# Antibody Fv variants against YtfE

The target was the bacterial iron-sulfur cluster repair protein YtfE.

Target sequence: MTPCDLDTSVPDWIIDHPQTLAVFEALGIDCSCGGKSLGYACRVRGLDAEAVLAKLRQCLSDHEPI

Starting Fv, numbered sequentially along each chain: VH: QITLKESGPTLVKPTQTLTLTCTVSGFSLTDDSVNWIRQPPGKALEWLGVITKDGDTYYNAAFMSRLTITKDNSKNQVVLTMNNMDPVDTATYYCARRITTYTSYVIDYWGQGTLVTVSS VL: DIQMTQSPSSLSASVGDRVTITCKASQDILDFLAWYQQKPGKAPKLLIYDASTRFTGVPDRFSGSGYGTDFTFTISSLQPEDIATYFCQQNIANPKTFGQGTKLEIK

Computed backbone of the complex, before any changes:
């Protein structure tokens, strides 16, 4: 499985990592974005995509599966 | 050792174009972003823009019409160009690294800054 | 743009005092908040990022807290070398925005 990145859709981020939903909701990112990438969703909202990506990845580390 | 250093003219006349060069050391411009930020005397810092590791640029809308950021990865240089300078643009100009790792996204190291005075 | 409002704008305190500075964001920025120290004529130095994480080499007397819109920066025991202006910065949205600063002086 390729790790999630800026090209991964918001729905796929949530499907692969349900803990990320809270971050998307706090940022006002629509979780039903119709297959739009994380990078695109950030850009249209004026969010720093690299900062959001880093936060999502911190979220994964805090809930590490093993 | 991570360093950034701003160089260029310290006095510019109104309407002229400012060109500042940020020379970096201790990291690669292909790994991290470089921001330009200014501070007018006695006032808050103002973010001007960023050039990312991939060469994409994002500008503060307030300056967008007269601002250009470019880089040369092999020379470790980032260049700020700002057209049509005005006395209100008098400020100390900084370049600063934004480290981007798997889990980090912070502006961590700043250059010493260079004061640019815009005066007749 | 996200507005960052600091309080107070200036502060005078004695060596050994506990100092508290607040920062409010105009919208939810989660923990995407950094604190910087700037001494006169010098570049800003990063102290705290992610609202509460100290940057490398930063003394333990500096701390931060908060989430969402309300953030607090604390110096637990003020030292003479802590004379500076302190400011917050949101790092979630472009343009990046900074608080107006809090000038800290020693009585």

All structures and binding effects described here were predicted by computation, and none was measured.

## The heavy-chain CDR3 and the charged contacts

The first mutant carried heavy-chain p.Arg98Glu, replacing an arginine that formed a salt bridge with target Asp48 and lay against Glu50. It scored below the starting design, which remained the reference, the best design so far and the parent of the next mutant. The glutamate sat close to Asp48, so repulsion between like charges was the likely cause.

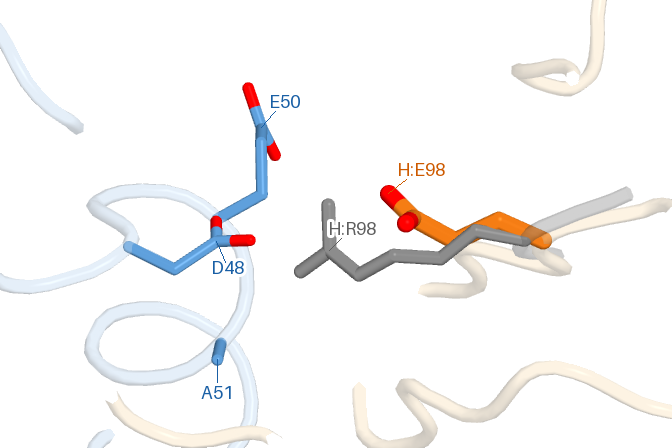
Heavy-chain p.Arg98Glu, with the old side chain in gray, the new one in orange, and target Asp48, Glu50 and Ala51 in blue. In every panel, a dashed line is a polar contact in that particular model; the discussion ignores those that don't recur across predictions.

Heavy-chain p.Thr100Lys altered a residue that only grazed target Glu50. Predicted binding hardly moved, and the substitution was not kept. The lysine merely brushed target Ala54, and although some contacts shifted elsewhere, this position seemed peripheral.

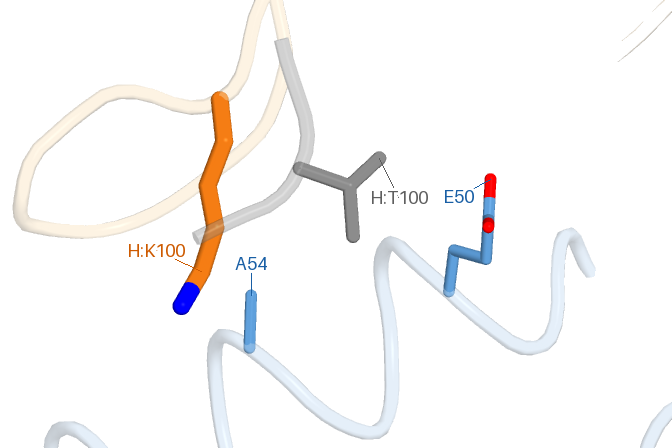
Heavy-chain p.Thr100Lys beside target Glu50 and Ala54.

Heavy-chain p.Arg98Val and light-chain p.Lys96Arg together changed both residues that formed salt bridges with target Asp48. This mutant was expected to be a weaker binder than the reference. The new arginine kept its bridge, but the valine made no lasting contact, and light-chain Asp50 lost its hydrogen bond to target Gln58. Neither substitution could be blamed separately.

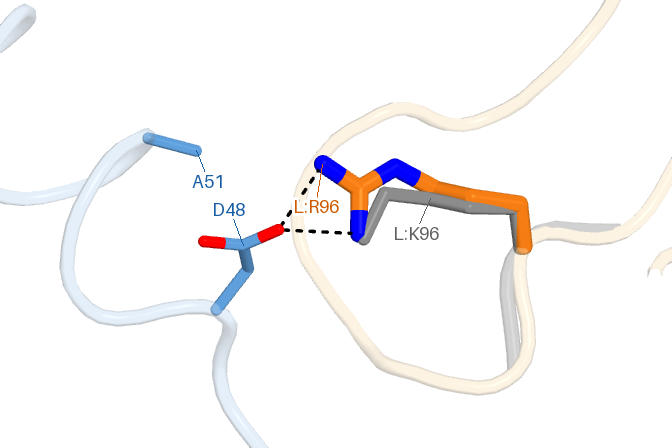
Light-chain p.Lys96Arg beside target Asp48 and Ala51.

In light-chain CDR1, p.Asp31Met replaced the salt-bridge partner of target Lys55. The mutant scored below the reference. Methionine still rested against the lysine but could not pair with its charge, which probably mattered; the hydrogen bond from light-chain Asp50 to target Gln58 also disappeared.

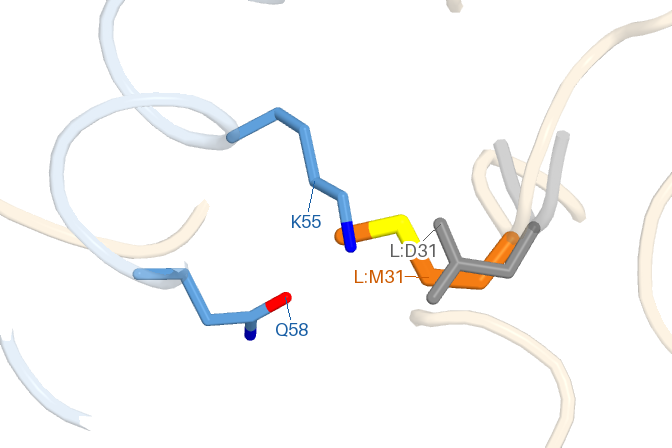
Light-chain p.Asp31Met with target Lys55 and Gln58.

Heavy-chain p.Arg98Lys/p.Tyr105Ile changed the arginine next to target Asp48 and Glu50, along with a tyrosine resting on target Ala51. The pair scored level with the reference and was set aside. Lysine bridged both acids, and isoleucine touched Glu50 and Ala51. Losses elsewhere, including that same hydrogen bond to Gln58, may have offset these gains.

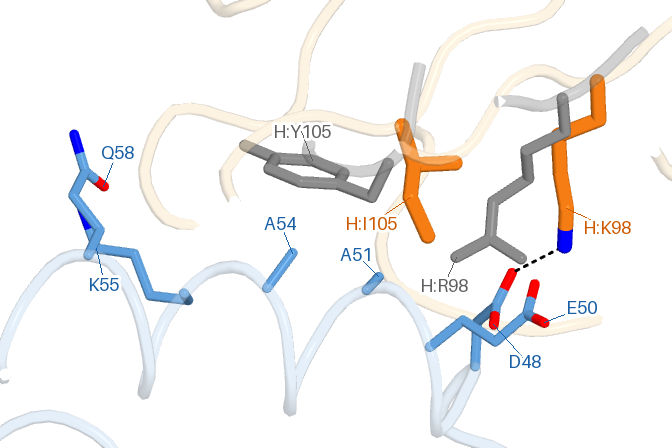
Heavy-chain p.Arg98Lys/p.Tyr105Ile near target Asp48, Glu50, Ala51 and Ala54.

## The light-chain CDR3 and the target loop around Leu47

Another mutant combined heavy-chain p.Val106Phe with light-chain p.Asn94Trp. The valine had no persistent target contact, while the asparagine shared a backbone hydrogen bond with target Gly46. The combination scored above the reference, and both substitutions were carried forward. Tryptophan kept the backbone bond and also lay against target Asp48, and light-chain Asp50 gained a salt bridge with target Lys55. The added packing was a plausible cause, but an indirect effect of the phenylalanine, which made no steady contact either, could not be excluded.

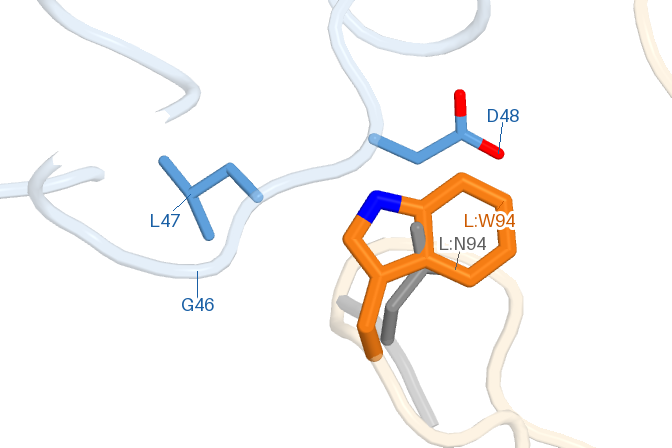
Light-chain p.Asn94Trp along target Gly46, Leu47 and Asp48.

Light-chain p.Ile92Met replaced a residue that touched target Leu27 and bonded, backbone to backbone, with target Asp48. Expected to be a stronger binder, this mutant became the reference. Methionine preserved both contacts and reached target Leu47 as well. Its longer, flexible side chain probably fitted the two hydrophobic leucines better than the β-branched isoleucine had.

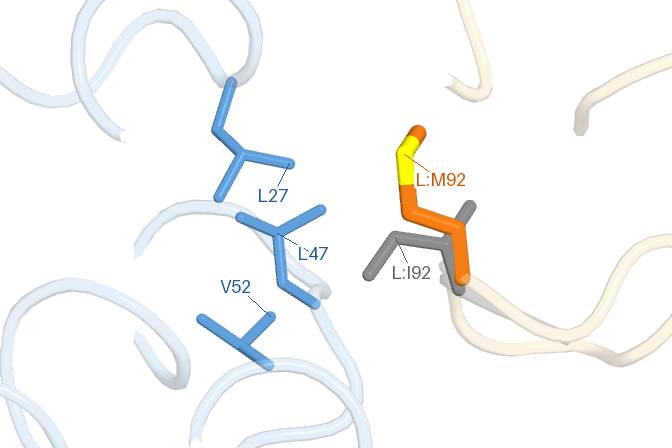
Light-chain p.Ile92Met among target Leu27, Leu47 and Val52.

With light-chain p.Met92Trp, a large aromatic group took the methionine's place against those two leucines. The mutant scored far below the reference. Tryptophan touched the same residues and kept the backbone bond, so the contacts did not explain the drop. Its rigid rings may have been too bulky for the site.

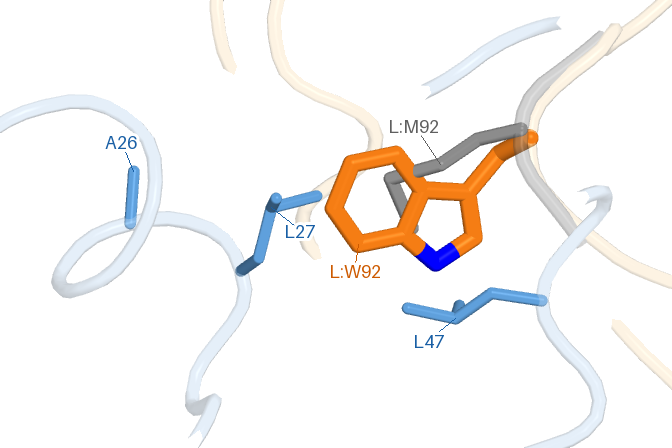
Light-chain p.Met92Trp with target Ala26, Leu27 and Leu47.

## The target helices at Leu27 and Arg57

Light-chain p.Leu30Met changed a leucine lying on target Ala26 and Leu27. No real difference in binding was predicted, and leucine stayed. Methionine covered the same two residues, apparently serving as an equivalent nonpolar side chain.

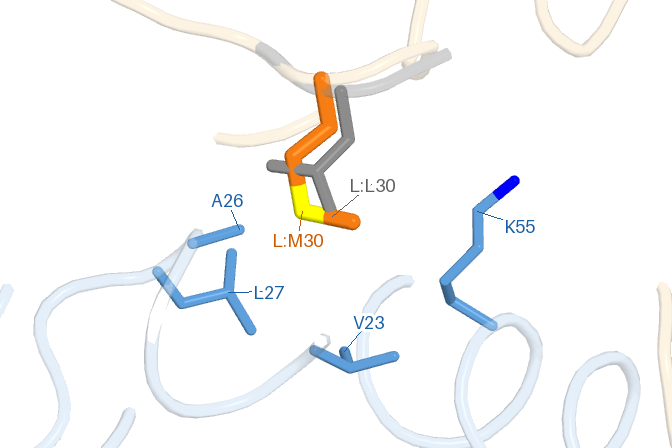
Light-chain p.Leu30Met near target Val23, Ala26 and Leu27.

Heavy-chain p.Tyr102Gly removed a ring that leaned on target Arg57. The mutant scored about the same as the reference, which was retained. Glycine made only glancing contact with target Ala54 and Arg57, suggesting that the ring had contributed little.

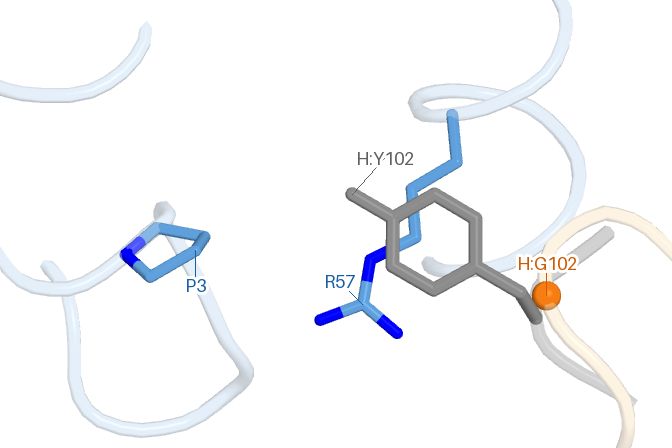
Heavy-chain p.Tyr102Gly with target Pro3 and Arg57.

Heavy-chain p.Tyr102Ala was then paired with light-chain p.Met92Asn, changing the residues against target Arg57 and the Leu27–Leu47 pair, respectively. The result was expected to be a much weaker binder. Alanine only skimmed the target, while asparagine kept the backbone bond to target Asp48 but lost both leucines. Since removing the tyrosine ring had been tolerated, the polar asparagine was the likelier cause, though it was not tested alone.

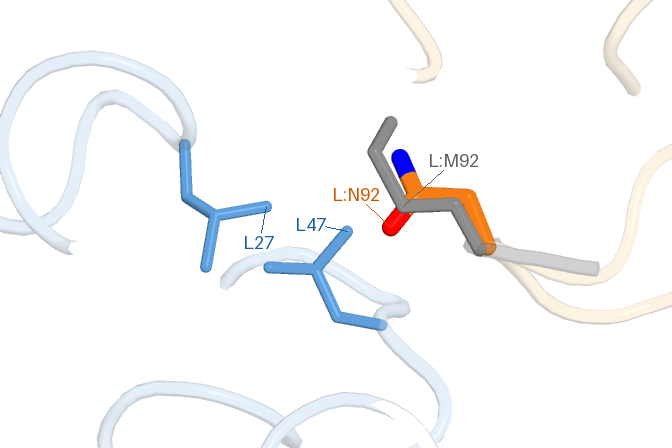
Light-chain p.Met92Asn beside target Leu27 and Leu47.

Light-chain p.Leu30Phe put an aromatic ring where leucine met target Ala26 and Leu27. This mutant scored below the reference by a wide margin. The contact partners were unchanged and offered no explanation, although a flat, larger ring might have fitted poorly against the helix.

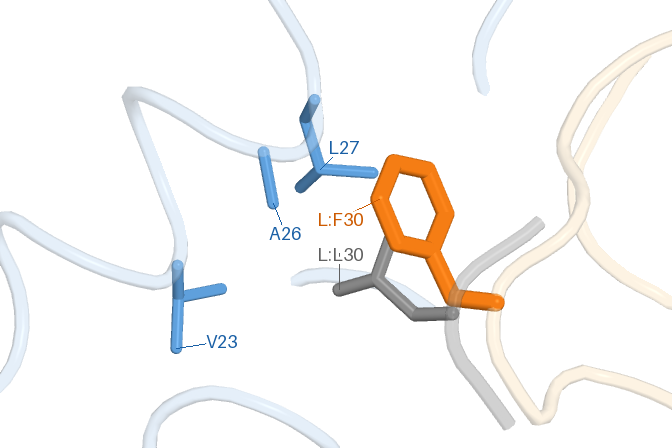
Light-chain p.Leu30Phe facing target Val23, Ala26 and Leu27.

## The surface around target Ala51

Light-chain p.Asn91Thr altered a residue in faint contact with target Asp48 and Ala51. It scored on a par with the reference and was not adopted. Threonine touched them just as lightly, and a new salt bridge between heavy-chain Arg98 and target Glu50 brought no evident benefit.

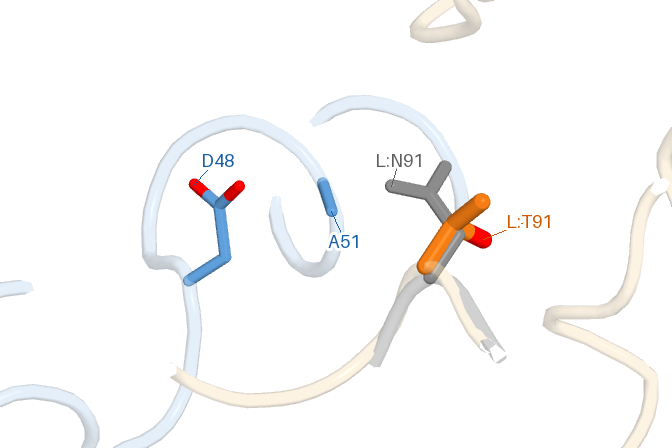
Light-chain p.Asn91Thr near target Asp48 and Ala51.

Heavy-chain p.Tyr105His replaced a tyrosine that, in this reference, covered target Glu50, Ala51 and Ala54. Expected binding was similar, so tyrosine remained. The smaller ring held Glu50 and Ala51, which suggested that the Ala54 contact was dispensable.

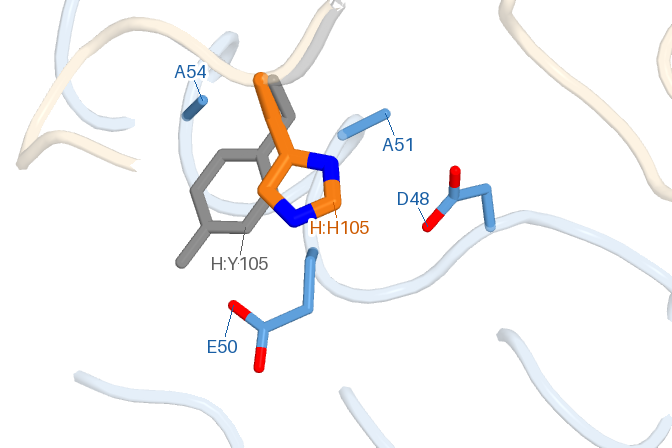
Heavy-chain p.Tyr105His with target Asp48, Glu50, Ala51 and Ala54.

## The target's leucine patch and neighboring Asp48

Light-chain p.Met92Leu again changed the side chain against target Leu27 and Leu47. The mutant scored alongside the reference, and methionine was kept. Leucine reached both residues and maintained the backbone bond, consistent with a preference for a medium-sized nonpolar side chain without β-branching.

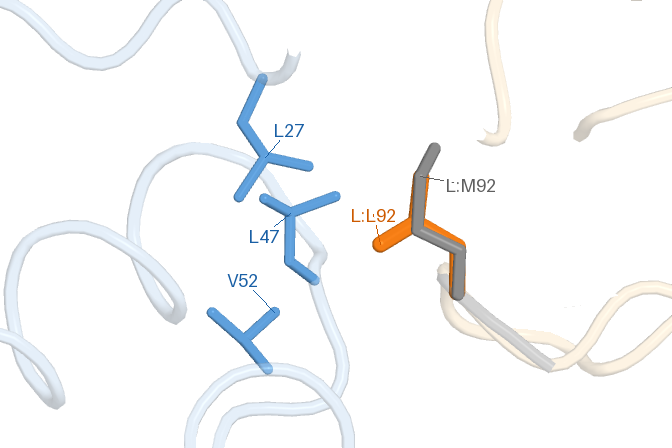
Light-chain p.Met92Leu among target Leu27, Leu47 and Val52.

Light-chain p.Trp94Leu replaced the tryptophan that lay on target Asp48 and bonded through its backbone to target Gly46. The prediction was essentially unchanged, and the reference stood. Leucine made both interactions, so an aromatic ring seemed unnecessary here.

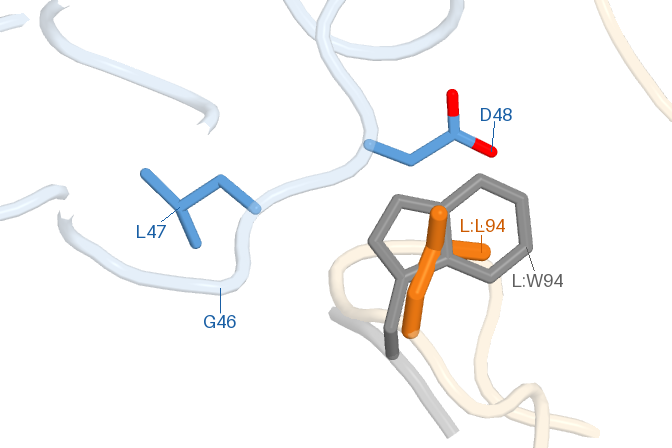
Light-chain p.Trp94Leu along target Gly46, Leu47 and Asp48.

Light-chain p.Leu30Arg introduced a charge where leucine contacted target Ala26 and Leu27. A weaker binder was predicted. Arginine kept those contacts and added target Val23, but placing a charged group on this nonpolar surface probably cost more than the extra contact returned.

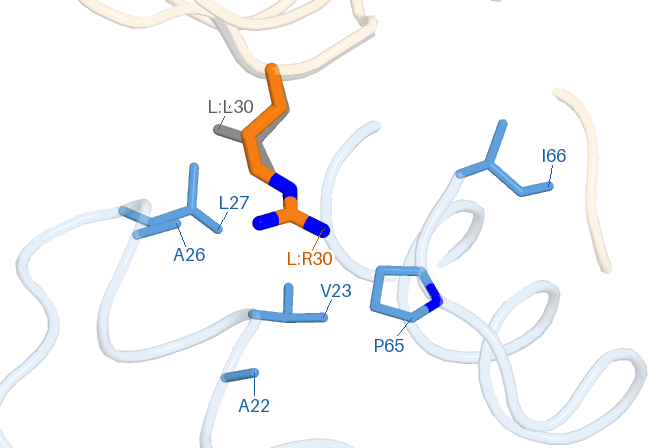
Light-chain p.Leu30Arg near target Ala22, Val23, Ala26 and Leu27.

Heavy-chain p.Arg98Pro replaced the arginine that formed a salt bridge with target Asp48. The mutant scored above the reference and took its place. Proline made no stable contact with the target, so its contacts did not account for the gain. Its constrained backbone may have favored a suitable shape of the heavy-chain CDR3.

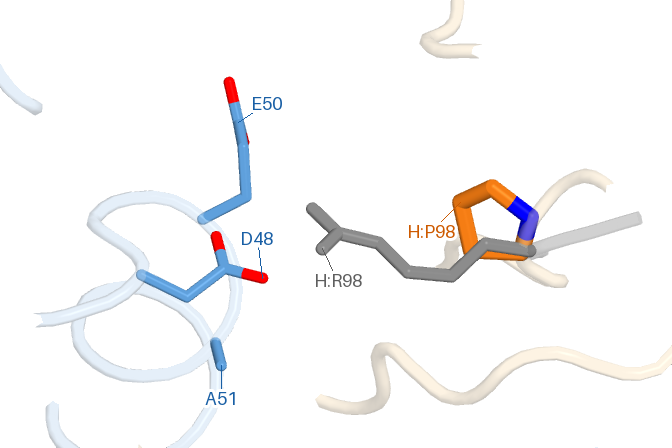
Heavy-chain p.Arg98Pro with target Asp48, Glu50 and Ala51.

## The interface as a whole

The best design carried heavy-chain p.Arg98Pro/p.Val106Phe and light-chain p.Ile92Met/p.Asn94Trp. It was expected to be a far stronger binder than the starting Fv, and its interface was modelled with confidence.

Its sequence: VH: QITLKESGPTLVKPTQTLTLTCTVSGFSLTDDSVNWIRQPPGKALEWLGVITKDGDTYYNAAFMSRLTITKDNSKNQVVLTMNNMDPVDTATYYCARPITTYTSYFIDYWGQGTLVTVSS VL: DIQMTQSPSSLSASVGDRVTITCKASQDILDFLAWYQQKPGKAPKLLIYDASTRFTGVPDRFSGSGYGTDFTFTISSLQPEDIATYFCQQNMAWPKTFGQGTKLEIK

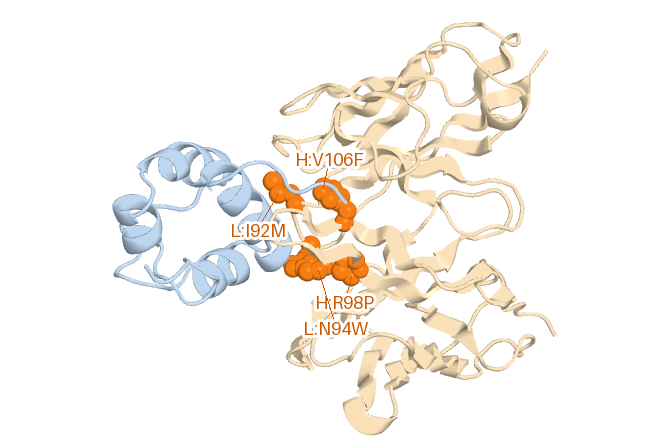
The whole final complex, with the target in pale blue, the binder in pale orange and the side chains that differ from the start as orange spheres.

In this model, the light chain covered the target's leucine patch and adjoining loop, with light-chain Phe32 spanning target Leu27, Ala51, Val52 and Lys55. The heavy-chain CDR3 ran along the target helix from Glu50 to Gln58, and heavy-chain Lys53 paired with Glu50. Both chains also enclosed the target's terminal Ile66, through residues that were never varied.

The predictions favored medium-sized nonpolar side chains, leucine or methionine, at light-chain positions 30 and 92, facing target Ala26, Leu27 and Leu47. They strongly disfavored the aromatic residues tried at those positions, and also disfavored arginine at 30 and, probably, asparagine at 92. Light-chain positions 92 and 94 held the target loop through backbone hydrogen bonds, with tryptophan and leucine serving about equally at 94.

Around this patch, the predictions favored keeping light-chain Asp31 opposite target Lys55, and every reference retained light-chain Lys96 opposite target Asp48. At heavy-chain position 98 they preferred proline to a second salt bridge with Asp48, and they penalized glutamate. Heavy-chain positions 100, 102 and 105 and light-chain position 91 tolerated the substitutions tried, with no predicted gain.